Mutating a nanobody against a Halomonas plasmid-related protein

The target was a plasmid-related protein from Halomonas, with the sequence: MKDTKLSLEESLLNKYGPLLTMPQLADLLHRSPDGLRIALQSRQPYTEEINKAKLKIGRRVYFRASQIAELLNSDRLCGDRG

The starting nanobody, numbered sequentially along its chain, was: QVKLQQSGGGLVQPGGSLRLSCAASESLSSFLIMGWYRQAPGNQRELVATIFIDGDTYYADSVKGRFTISRDNAKNTVYLQMNNLEPGDTAVYYCNLGRAGYYGGLENYWGQGTQVTVSS

Predicted starting complex, target first:
């Protein structure tokens, strides 16, 4: 049996695919969807990094999972990861 | 209903090249993600490459520099160019297109799969 541990990036992509919805990102960050939506309106260093991963189509908002994984790995979101 | 027709694939020697195609029955502009997964026997399916509607791309580390995803919007077709193939690339390859669902999630569509075999 192969004993392989998935990287954070591989784990997120396996679970969610290449895009995260707002509720999925909120769950990942241990926040409510509304709380995350409000936080992302602020101009904090970590929210600006998350907003760079955003893909917005009309009123729908998604986040590129690989870019979120990079931020989590780099500790740029370290204060809000649980 | 979206239909995805895959073509390409086959048997190739190590170091060889193949190009996979995935023709969609609808305009590619209706999809947020277009990509390729692969699954070898006994393994978990893995994401290989994605192109997003805005043209940004993602590649798994195992294929970076060897594989290139592209699209032709006029032909509603997504491509995976696979160069310098290795035996570890042997798998069934699936194209995947995803678009916004009614409640904000993604609706995913899958091609039928094509076998790629790299053997010496």
């Amino acid at each position: 049996m192969k004993d392989t541990k998935l990287s954070l990036e591989e784990s997120l992509l396996n679970k969610y695919g290449p895009l995260l919805t707002m509720p999925q990102l909120a769950d990942l960050l241990h926040r409510s969807p509304d709380g995350l939506r409000i936080a992302l309106q602020s101009r904090q260093p970590y929210t600006e990094e998350i907003n760079k991963a955003k893909l917005k189509i009309g009123r729908r908002v998604y986040f590129r999972a690989s870019q979120i994984a990079e931020l989590l790995n780099s500790d740029r979101l370290c204060g809000d990861r649980g | 209903q979206v239909k995805l027709q895959q073509s390409g694939g086959g048997l190739v020697q190590p170091g060889g090249s193949l190009r996979l195609s995935c023709a969609a029955s609808e305009s590619l502009s209706s999809f947020l993600i277009m990509g390729w997964y692969r699954q070898a026997p006994g393994n978990q399916r893995e994401l290989v490459a994605t192109i997003f509607i805005d043209g940004d791309t993602y590649y798994a580390d195992s294929v970076k520099g060897r594989f290139t995803i592209s699209r032709d919007n006029a032909k509603n077709t997504v491509y995976l160019q696979m160069n310098n193939l290795e035996p570890g690339d042997t798998a069934v390859y699936y194209c995947n297109l995803g678009r916004a669902g009614y409640y904000g999630g993604l609706e995913n569509y899958w091609g039928q799969g094509t076998q790629v075999t790299v053997s010496s």

All structures and effects on binding were predicted from computer models, and none was measured.

Step 1. Once F52I/G101S/Y102D was in the binder, predicted affinity was higher. In CDR2, I52 kept the hydrophobic contacts with target P18 and L19 but no longer reached target R64. In CDR3, S101 retained a backbone hydrogen bond to target R60, while D102 replaced the tyrosine's backbone bond to that arginine with a salt bridge. Elsewhere, the binder gained backbone bonds to target N14 and E10, although its D61 sat near the like-charged E10, and it lost packing on target L55 and hydrogen bonds to target Q67 and E9. The salt bridge may have outweighed these costs, but no mutation was tested alone. This variant became the baseline.

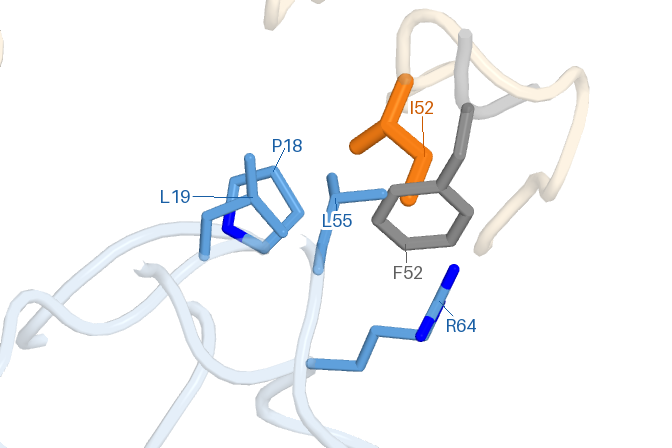
F52I near target P18, L19, L55 and R64, with the old side chain gray, the new one orange and target residues blue. The close-ups each come from a single predicted structure, whose polar contacts are dashed; only those that persist from model to model count as bonds in the text.

Step 2. The thing to know about L32H/Y58T/S101V was that it greatly weakened the predicted interaction. The variant could not be placed reliably on the target. In the baseline, CDR1 residue L32 lay against target L19, I57 and Y62, binder Y58 grazed target E9 and L13, and binder S101 made its backbone bond to target R60. A polar histidine may have suited the leucine's hydrophobic surroundings poorly. The baseline was kept.

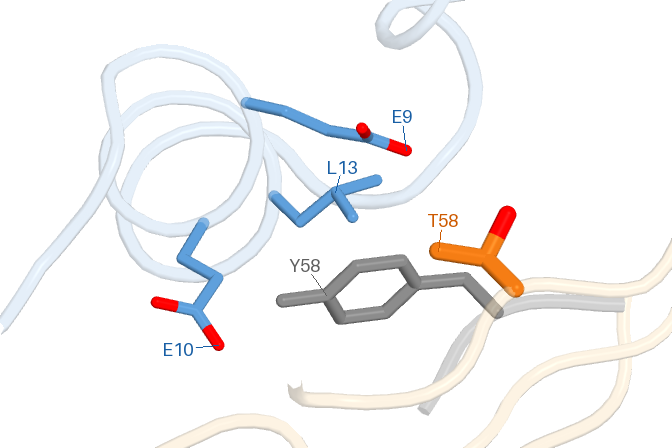
Y58T beside target E9, E10 and L13.

Step 3. Binding was modelled for I52V/D102N, and the result was a large loss relative to the baseline. No dependable binding geometry emerged. Valine offered one carbon fewer to cover target P18 and L19, and asparagine lacked the charge that had paired with target R60. Either could have mattered, conservative as both mutations looked.

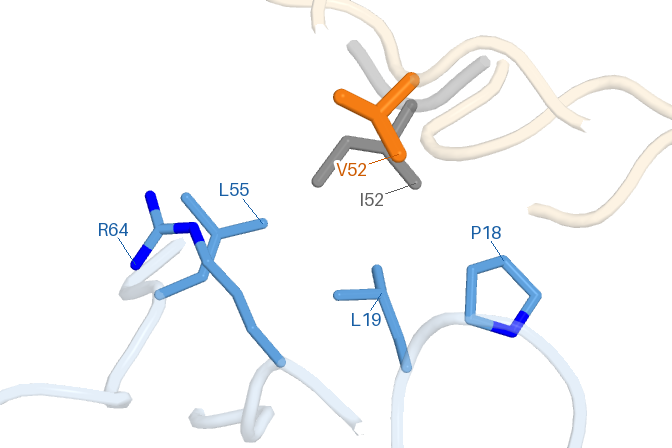
I52V overlaid on the baseline pose, with target P18, L19, L55 and R64.

Step 4. When G104S/L106Y was introduced, the computed verdict was severe impairment. Binder G104 had brushed target T21, R60 and Y62, whereas serine made no lasting contact. Binder L106 had rested on target T21 and Y62; tyrosine instead lay against target L19 and Y62 and hydrogen-bonded to the L19 backbone. Meanwhile binder L32 lost target L19, so the larger ring may have gained its contacts at the expense of CDR1.

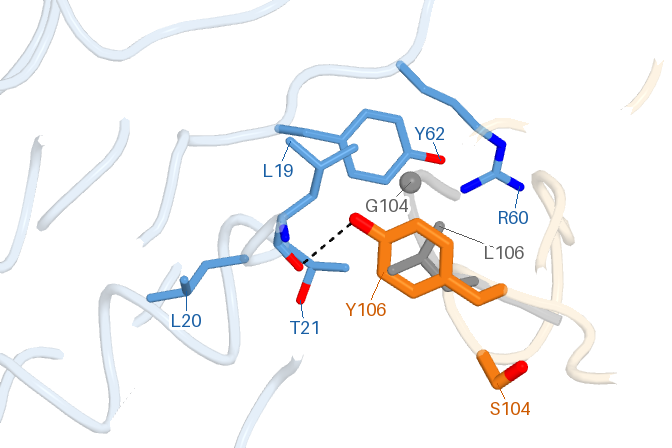
L106Y and G104S with target L19, L20, T21, R60 and Y62.

Step 5. The I33V/T50G/I52N/D54L variant was entered as a much poorer binder in the prediction. Its position on the target was uncertain. Binder I33, T50 and I52 had all covered target P18, with both isoleucines also reaching target L19, and binder D54 had formed a salt bridge with target R64. Thinning that nonpolar cover while removing the charge pair was probably too much at once.

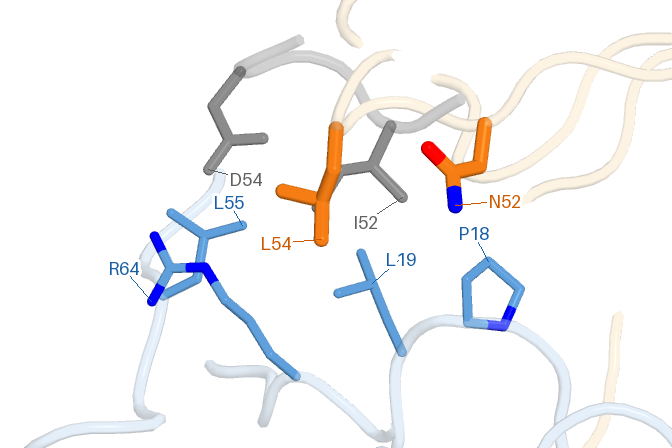
I52N and D54L near target P18, L19, L55 and R64.

Step 6. With I33L/T50N/Y58S/G104P in place, predicted binding fell. Binder L33 still met target P18 and L19, and N50 still met P18. Binder S58 only grazed target S66 in place of E9 and L13, and P104 kept just a light contact with target T21. Binder D61 also lost its packing against target E10, as did binder L106 against T21. Several small losses may have added up, and the baseline stood.

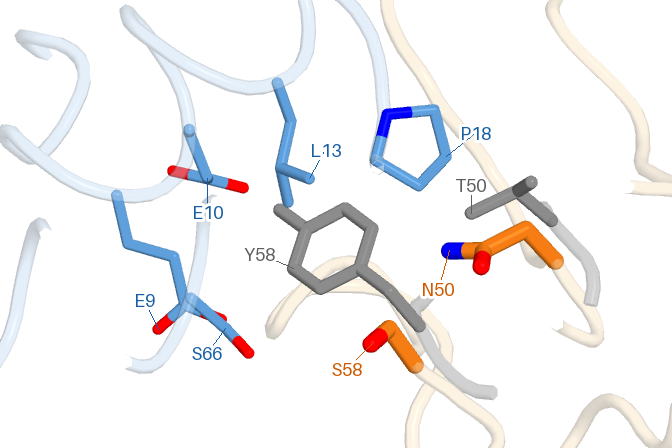
Y58S and T50N with target E9, E10, L13, P18 and S66.

Step 7. Once L32I/D56T was in the sequence, computed affinity was higher. Binder I32 contacted the same target residues as leucine had, namely L19, I57 and Y62. T56 gave up the aspartate's salt bridge to target R64 and found no stable partner, and binder D61 stopped packing against target E10. These contacts did not explain the gain, though they suggested that the salt bridge from position 56 was dispensable. Both mutations were carried into the new baseline.

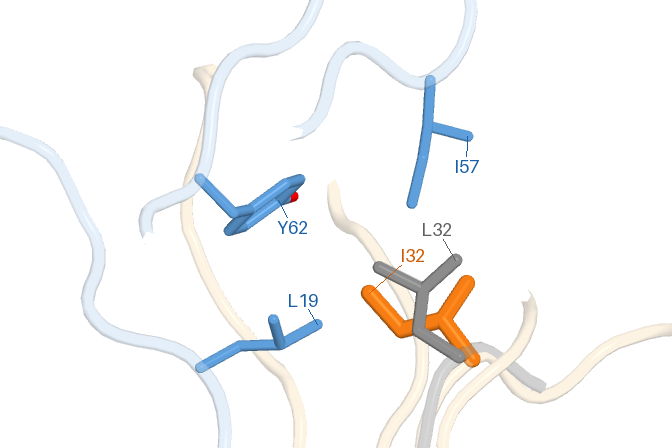
L32I among target L19, I57 and Y62.

Step 8. The main finding for T50L/I52L/Y58H/G105T was a far weaker modelled interaction. No trustworthy placement was found. The mutations touched the cover over target P18 and L19 at binder positions 50 and 52, the packing against target E9 and L13 at position 58, and a backbone hydrogen bond to target Y62 at position 105. With so much of the interface altered, the cause could not be assigned.

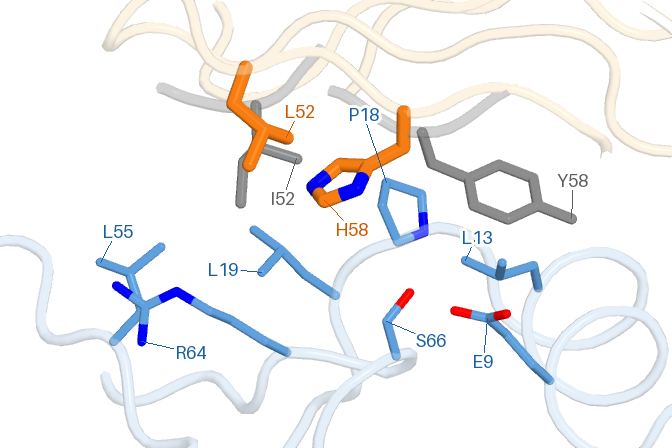
Y58H and I52L overlaid on the baseline pose, with target E9, L13, P18, L19, L55, R64 and S66.

Step 9. Binding was examined for I32Y/I33K/T50V/D54W, and the prediction was a heavy loss against the baseline. The new contacts could not be read with confidence. Lysine put a charge where binder I33 had met nonpolar target P18 and L19, tyrosine added bulk beside target L19, I57 and Y62, and tryptophan removed the acid paired with target R64. Each seemed a likelier cost than the similarly sized valine at binder position 50.

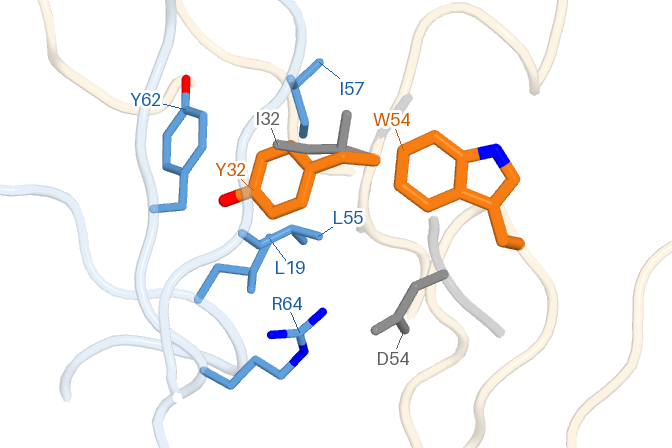
I32Y and D54W overlaid on the baseline pose, with target L19, L55, I57, Y62 and R64.

Step 10. When T50P/G105L/L106G was introduced, the verdict for predicted binding was strong impairment. Binder P50 still contacted target P18, but L105 lost the glycine's backbone bond to target Y62, and G106 lost the leucine's light contacts with target L19 and T21. Swapping glycine and leucine apparently disengaged this part of CDR3, and proline may also have strained the backbone at position 50.

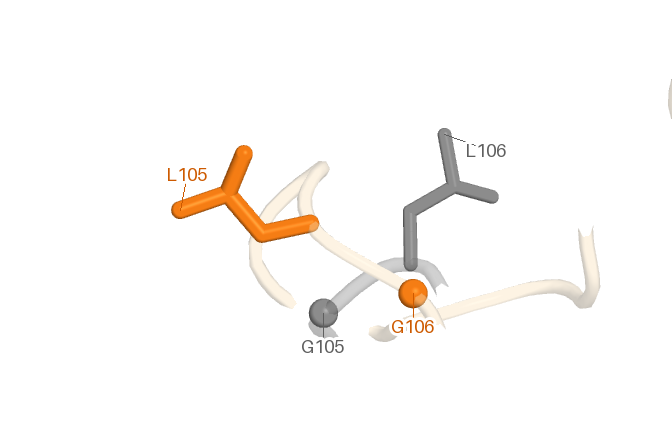
G105L and L106G, with the baseline binder overlaid on the variant's pose.

Step 11. The entry for I53F/Y58F/A100F/G105Y was a binder predicted to be greatly impaired. The model settled on no reliable complex. Binder I53 had skimmed target L55 and I57, A100 had sat against target R60 and Y62, and G105 had bonded to Y62 through the backbone. Aromatic rings may have crowded these sites, particularly the two small CDR3 positions, whereas Y58F only removed a hydroxyl near target E9 and L13.

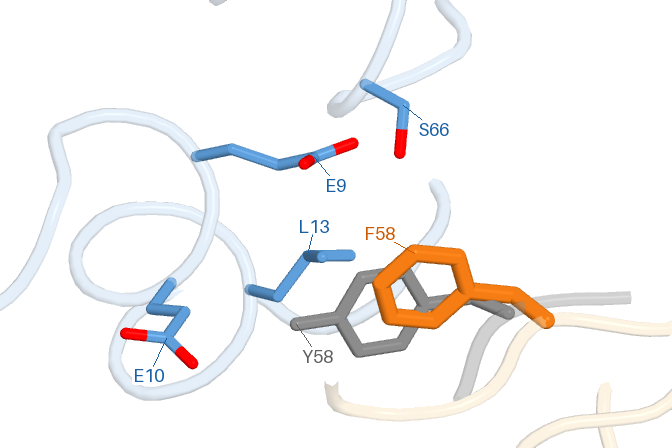
Y58F overlaid on the baseline pose, with target E9, E10, L13 and S66.

Step 12. With I32L/I33A/I52E in place, modelled binding fell sharply. The variant had no well-defined placement. Leucine had been accommodated at binder position 32 before, so suspicion fell more on the two positions facing target P18 and L19. There, alanine reduced the hydrophobic surface while glutamate brought a charge that would be costly to bury.

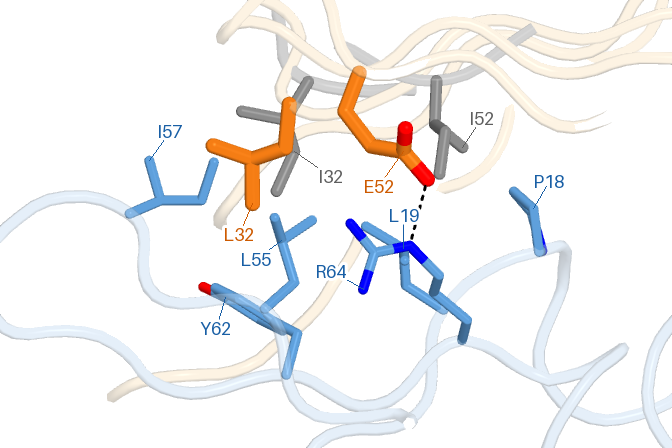
I32L and I52E near target P18, L19, L55, I57, Y62 and R64.

Step 13. Once I32L/I33A/I52H/D102Y was in the sequence, expected affinity was far lower. Again the bound arrangement was uncertain. Binder D102 had only lightly touched target R60 in this baseline, and histidine replaced the isoleucine over target P18 and L19. Together with the previous step, this suggested that polarity at binder position 52 was unwelcome, although the shared I32L/I33A prevented a clean conclusion.

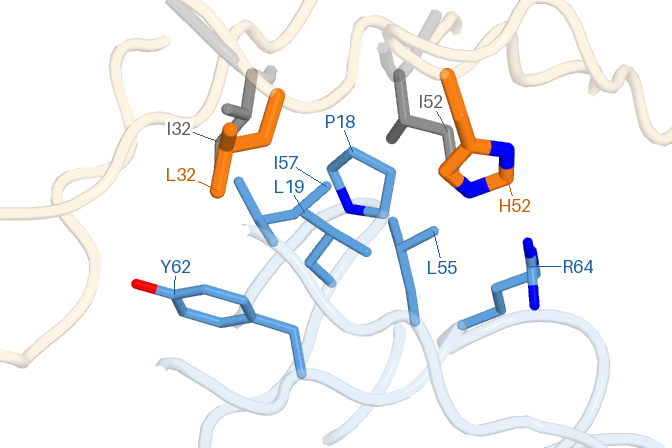
I32L and I52H near target P18, L19, L55, I57, Y62 and R64.

Step 14. The thing to know about I52Q/D54Y/S101R was that it severely weakened the computed interaction. The binder shifted: Q52 left target P18 and L19 for I57, Y54 lost the salt bridge to target R64, and R101 held no contact where serine had grazed target R60 and Y62. Binder I33 moved from target P18 to I57, binder I32 lost target L19, and binder L47 lost target L13. Framework residues Y37 and R45 picked up target P18 and E10, respectively, which apparently did not compensate.

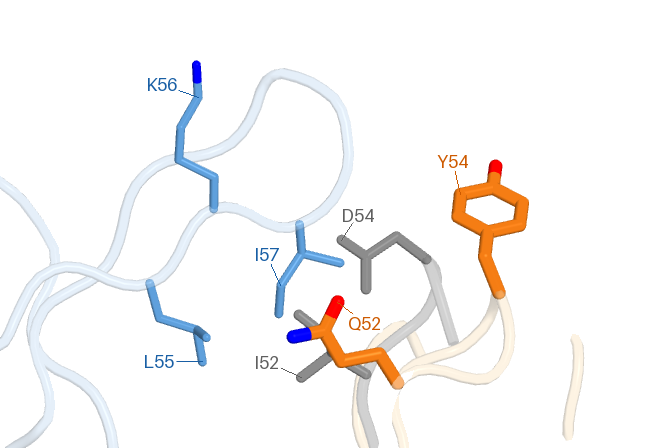
I52Q and D54Y with target L55, K56 and I57, the baseline binder overlaid on the variant's pose.

Step 15. Binding was modelled for T50A/G105S, and the result was approximate parity with the baseline. Binder A50 still rested on target P18, and S105 preserved the backbone bond to target Y62. Small replacements seemed able to do the same jobs at both positions. The mutations were not carried forward.

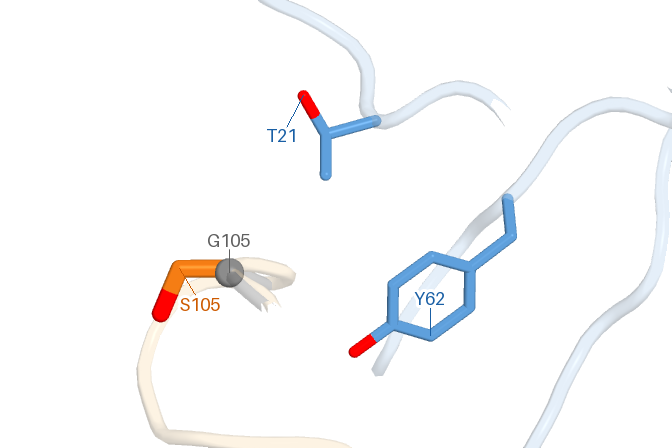
G105S beside target T21 and Y62.

Step 16. When I33A/I52F/G98I/Y103D was introduced, the predicted verdict was improvement. Binder A33 now only brushed target P18 and L19, but F52 covered both and extended to target L55 and R64. Binder I98 reached target P18 where glycine had made no stable contact, while position 103 stayed disengaged. Binder I32 and D54 gained target L55, binder L47 traded its backbone bond to target N14 for packing on P18, and binder D61 no longer sat close to the like charge of target E10.

The larger side chains at binder positions 52 and 98 plausibly made up for the smaller one at 33, which would fit the poor showing of I33A alongside polar residues at 52. The individual contributions were not separated, and all four mutations entered the baseline.

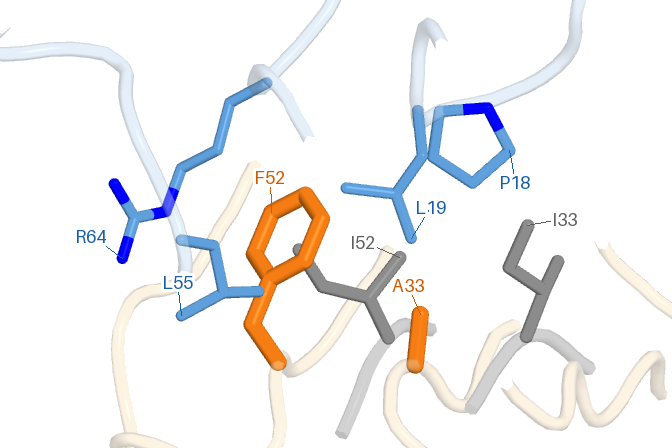
I52F and I33A with target P18, L19, L55 and R64.

Step 17. The I32M/A100D/L106F variant went down as a far poorer binder by prediction. Binder D100 formed a salt bridge with target R60 and a hydrogen bond to target Y62, and F106 added target L20 to the leucine's contacts. However, M32 lost target L55 and Y62, position 100 lost its backbone bond to R60, and binder G104 and G105 lost theirs to Y62. The new side-chain contacts may have come at the price of a close fit of the CDR3 backbone.

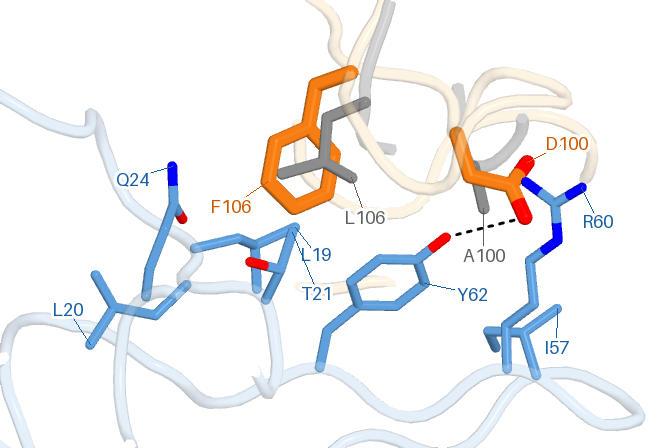
L106F and A100D with target L19, L20, T21, Q24, I57, R60 and Y62.

Step 18. With Y58K/S101R/G104A/L106Q in place, computed binding fell. Binder K58 gained a salt bridge to target E70 but lost target L13. R101 lost the backbone bond to target R60 and brought a positive charge near it. A104 kept its backbone bond to target Y62 and added packing on R60, while Q106 exchanged packing on target L19 and T21 for a hydrogen bond to the L19 backbone. Although binder A33 now met L19 more fully, the new contacts seemingly did not repay those lost.

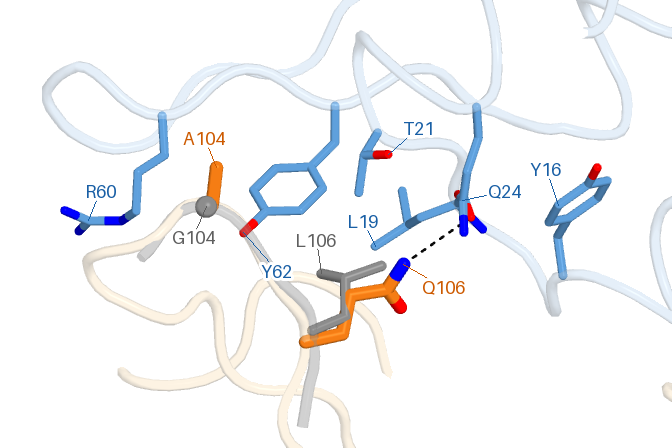
L106Q and G104A with target Y16, L19, T21, Q24, R60 and Y62.

Step 19. Once A33L/D54W/Y58L was in the sequence, predicted affinity was much lower. Binder L33 contacted target P18 and L19 more fully, and binder L47 regained its backbone bond to target N14. But W54 kept target L55 without the salt bridge to R64, L58 kept target L13 without S66, and binder I32 lost target L19, L55 and Y62. The missing charge pair and the loosened CDR1 contacts were the likely costs.

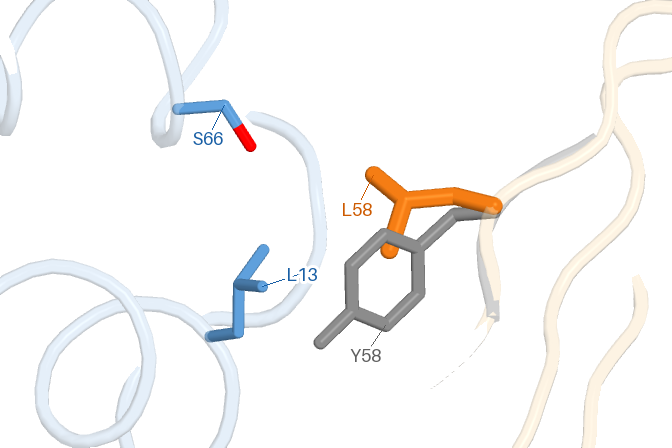
Y58L with target L13 and S66, the baseline binder overlaid on the variant's pose.

The best design was the baseline from step 16, which had a confidently modelled interface and was predicted to bind far better than the start. It carried L32I/I33A/D56T/G98I/G101S/Y102D/Y103D, with position 52 back at its original phenylalanine.

Its sequence was: QVKLQQSGGGLVQPGGSLRLSCAASESLSSFIAMGWYRQAPGNQRELVATIFIDGTTYYADSVKGRFTISRDNAKNTVYLQMNNLEPGDTAVYYCNLIRASDDGGLENYWGQGTQVTVSS

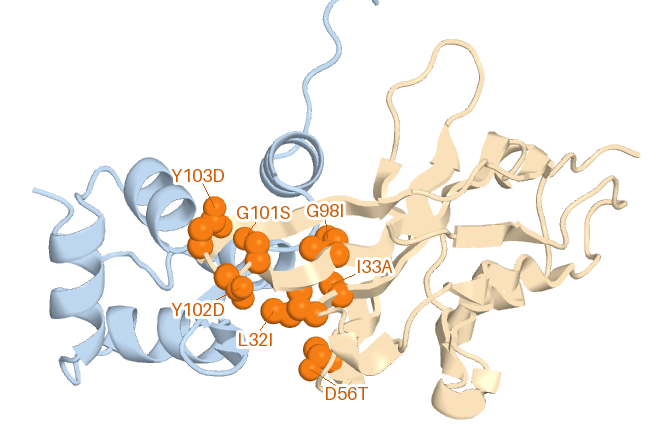
The final complex, with the target pale blue, the binder pale orange and side chains that differ from the start as orange spheres.

Overall, the predictions favored hydrophobic cover over target P18, L19, L55, I57 and Y62. In the binder, this came from isoleucines at 32, 53 and 98, phenylalanine at 52 and leucine at 106, with alanine sufficient at 33 in that company and threonine or alanine serving at 50. Binder L47 and Y58 extended the cover to target L13. Around this patch, the favored design paired binder D54 with target R64 and binder D102 with target R60, and kept small residues at 100, 101, 104 and 105, where CDR3 made backbone hydrogen bonds to target R60 and Y62.

The predictions disfavored variants with polar or charged residues at binder position 52, without the acid at 54 or 102, with arginine at 101, or with bulky groups at 100 or 105. They also went against every variant that replaced binder Y58 or L106, even when a new salt bridge or hydrogen bond appeared. Because the mutations always came in groups, these preferences were inferred from combinations.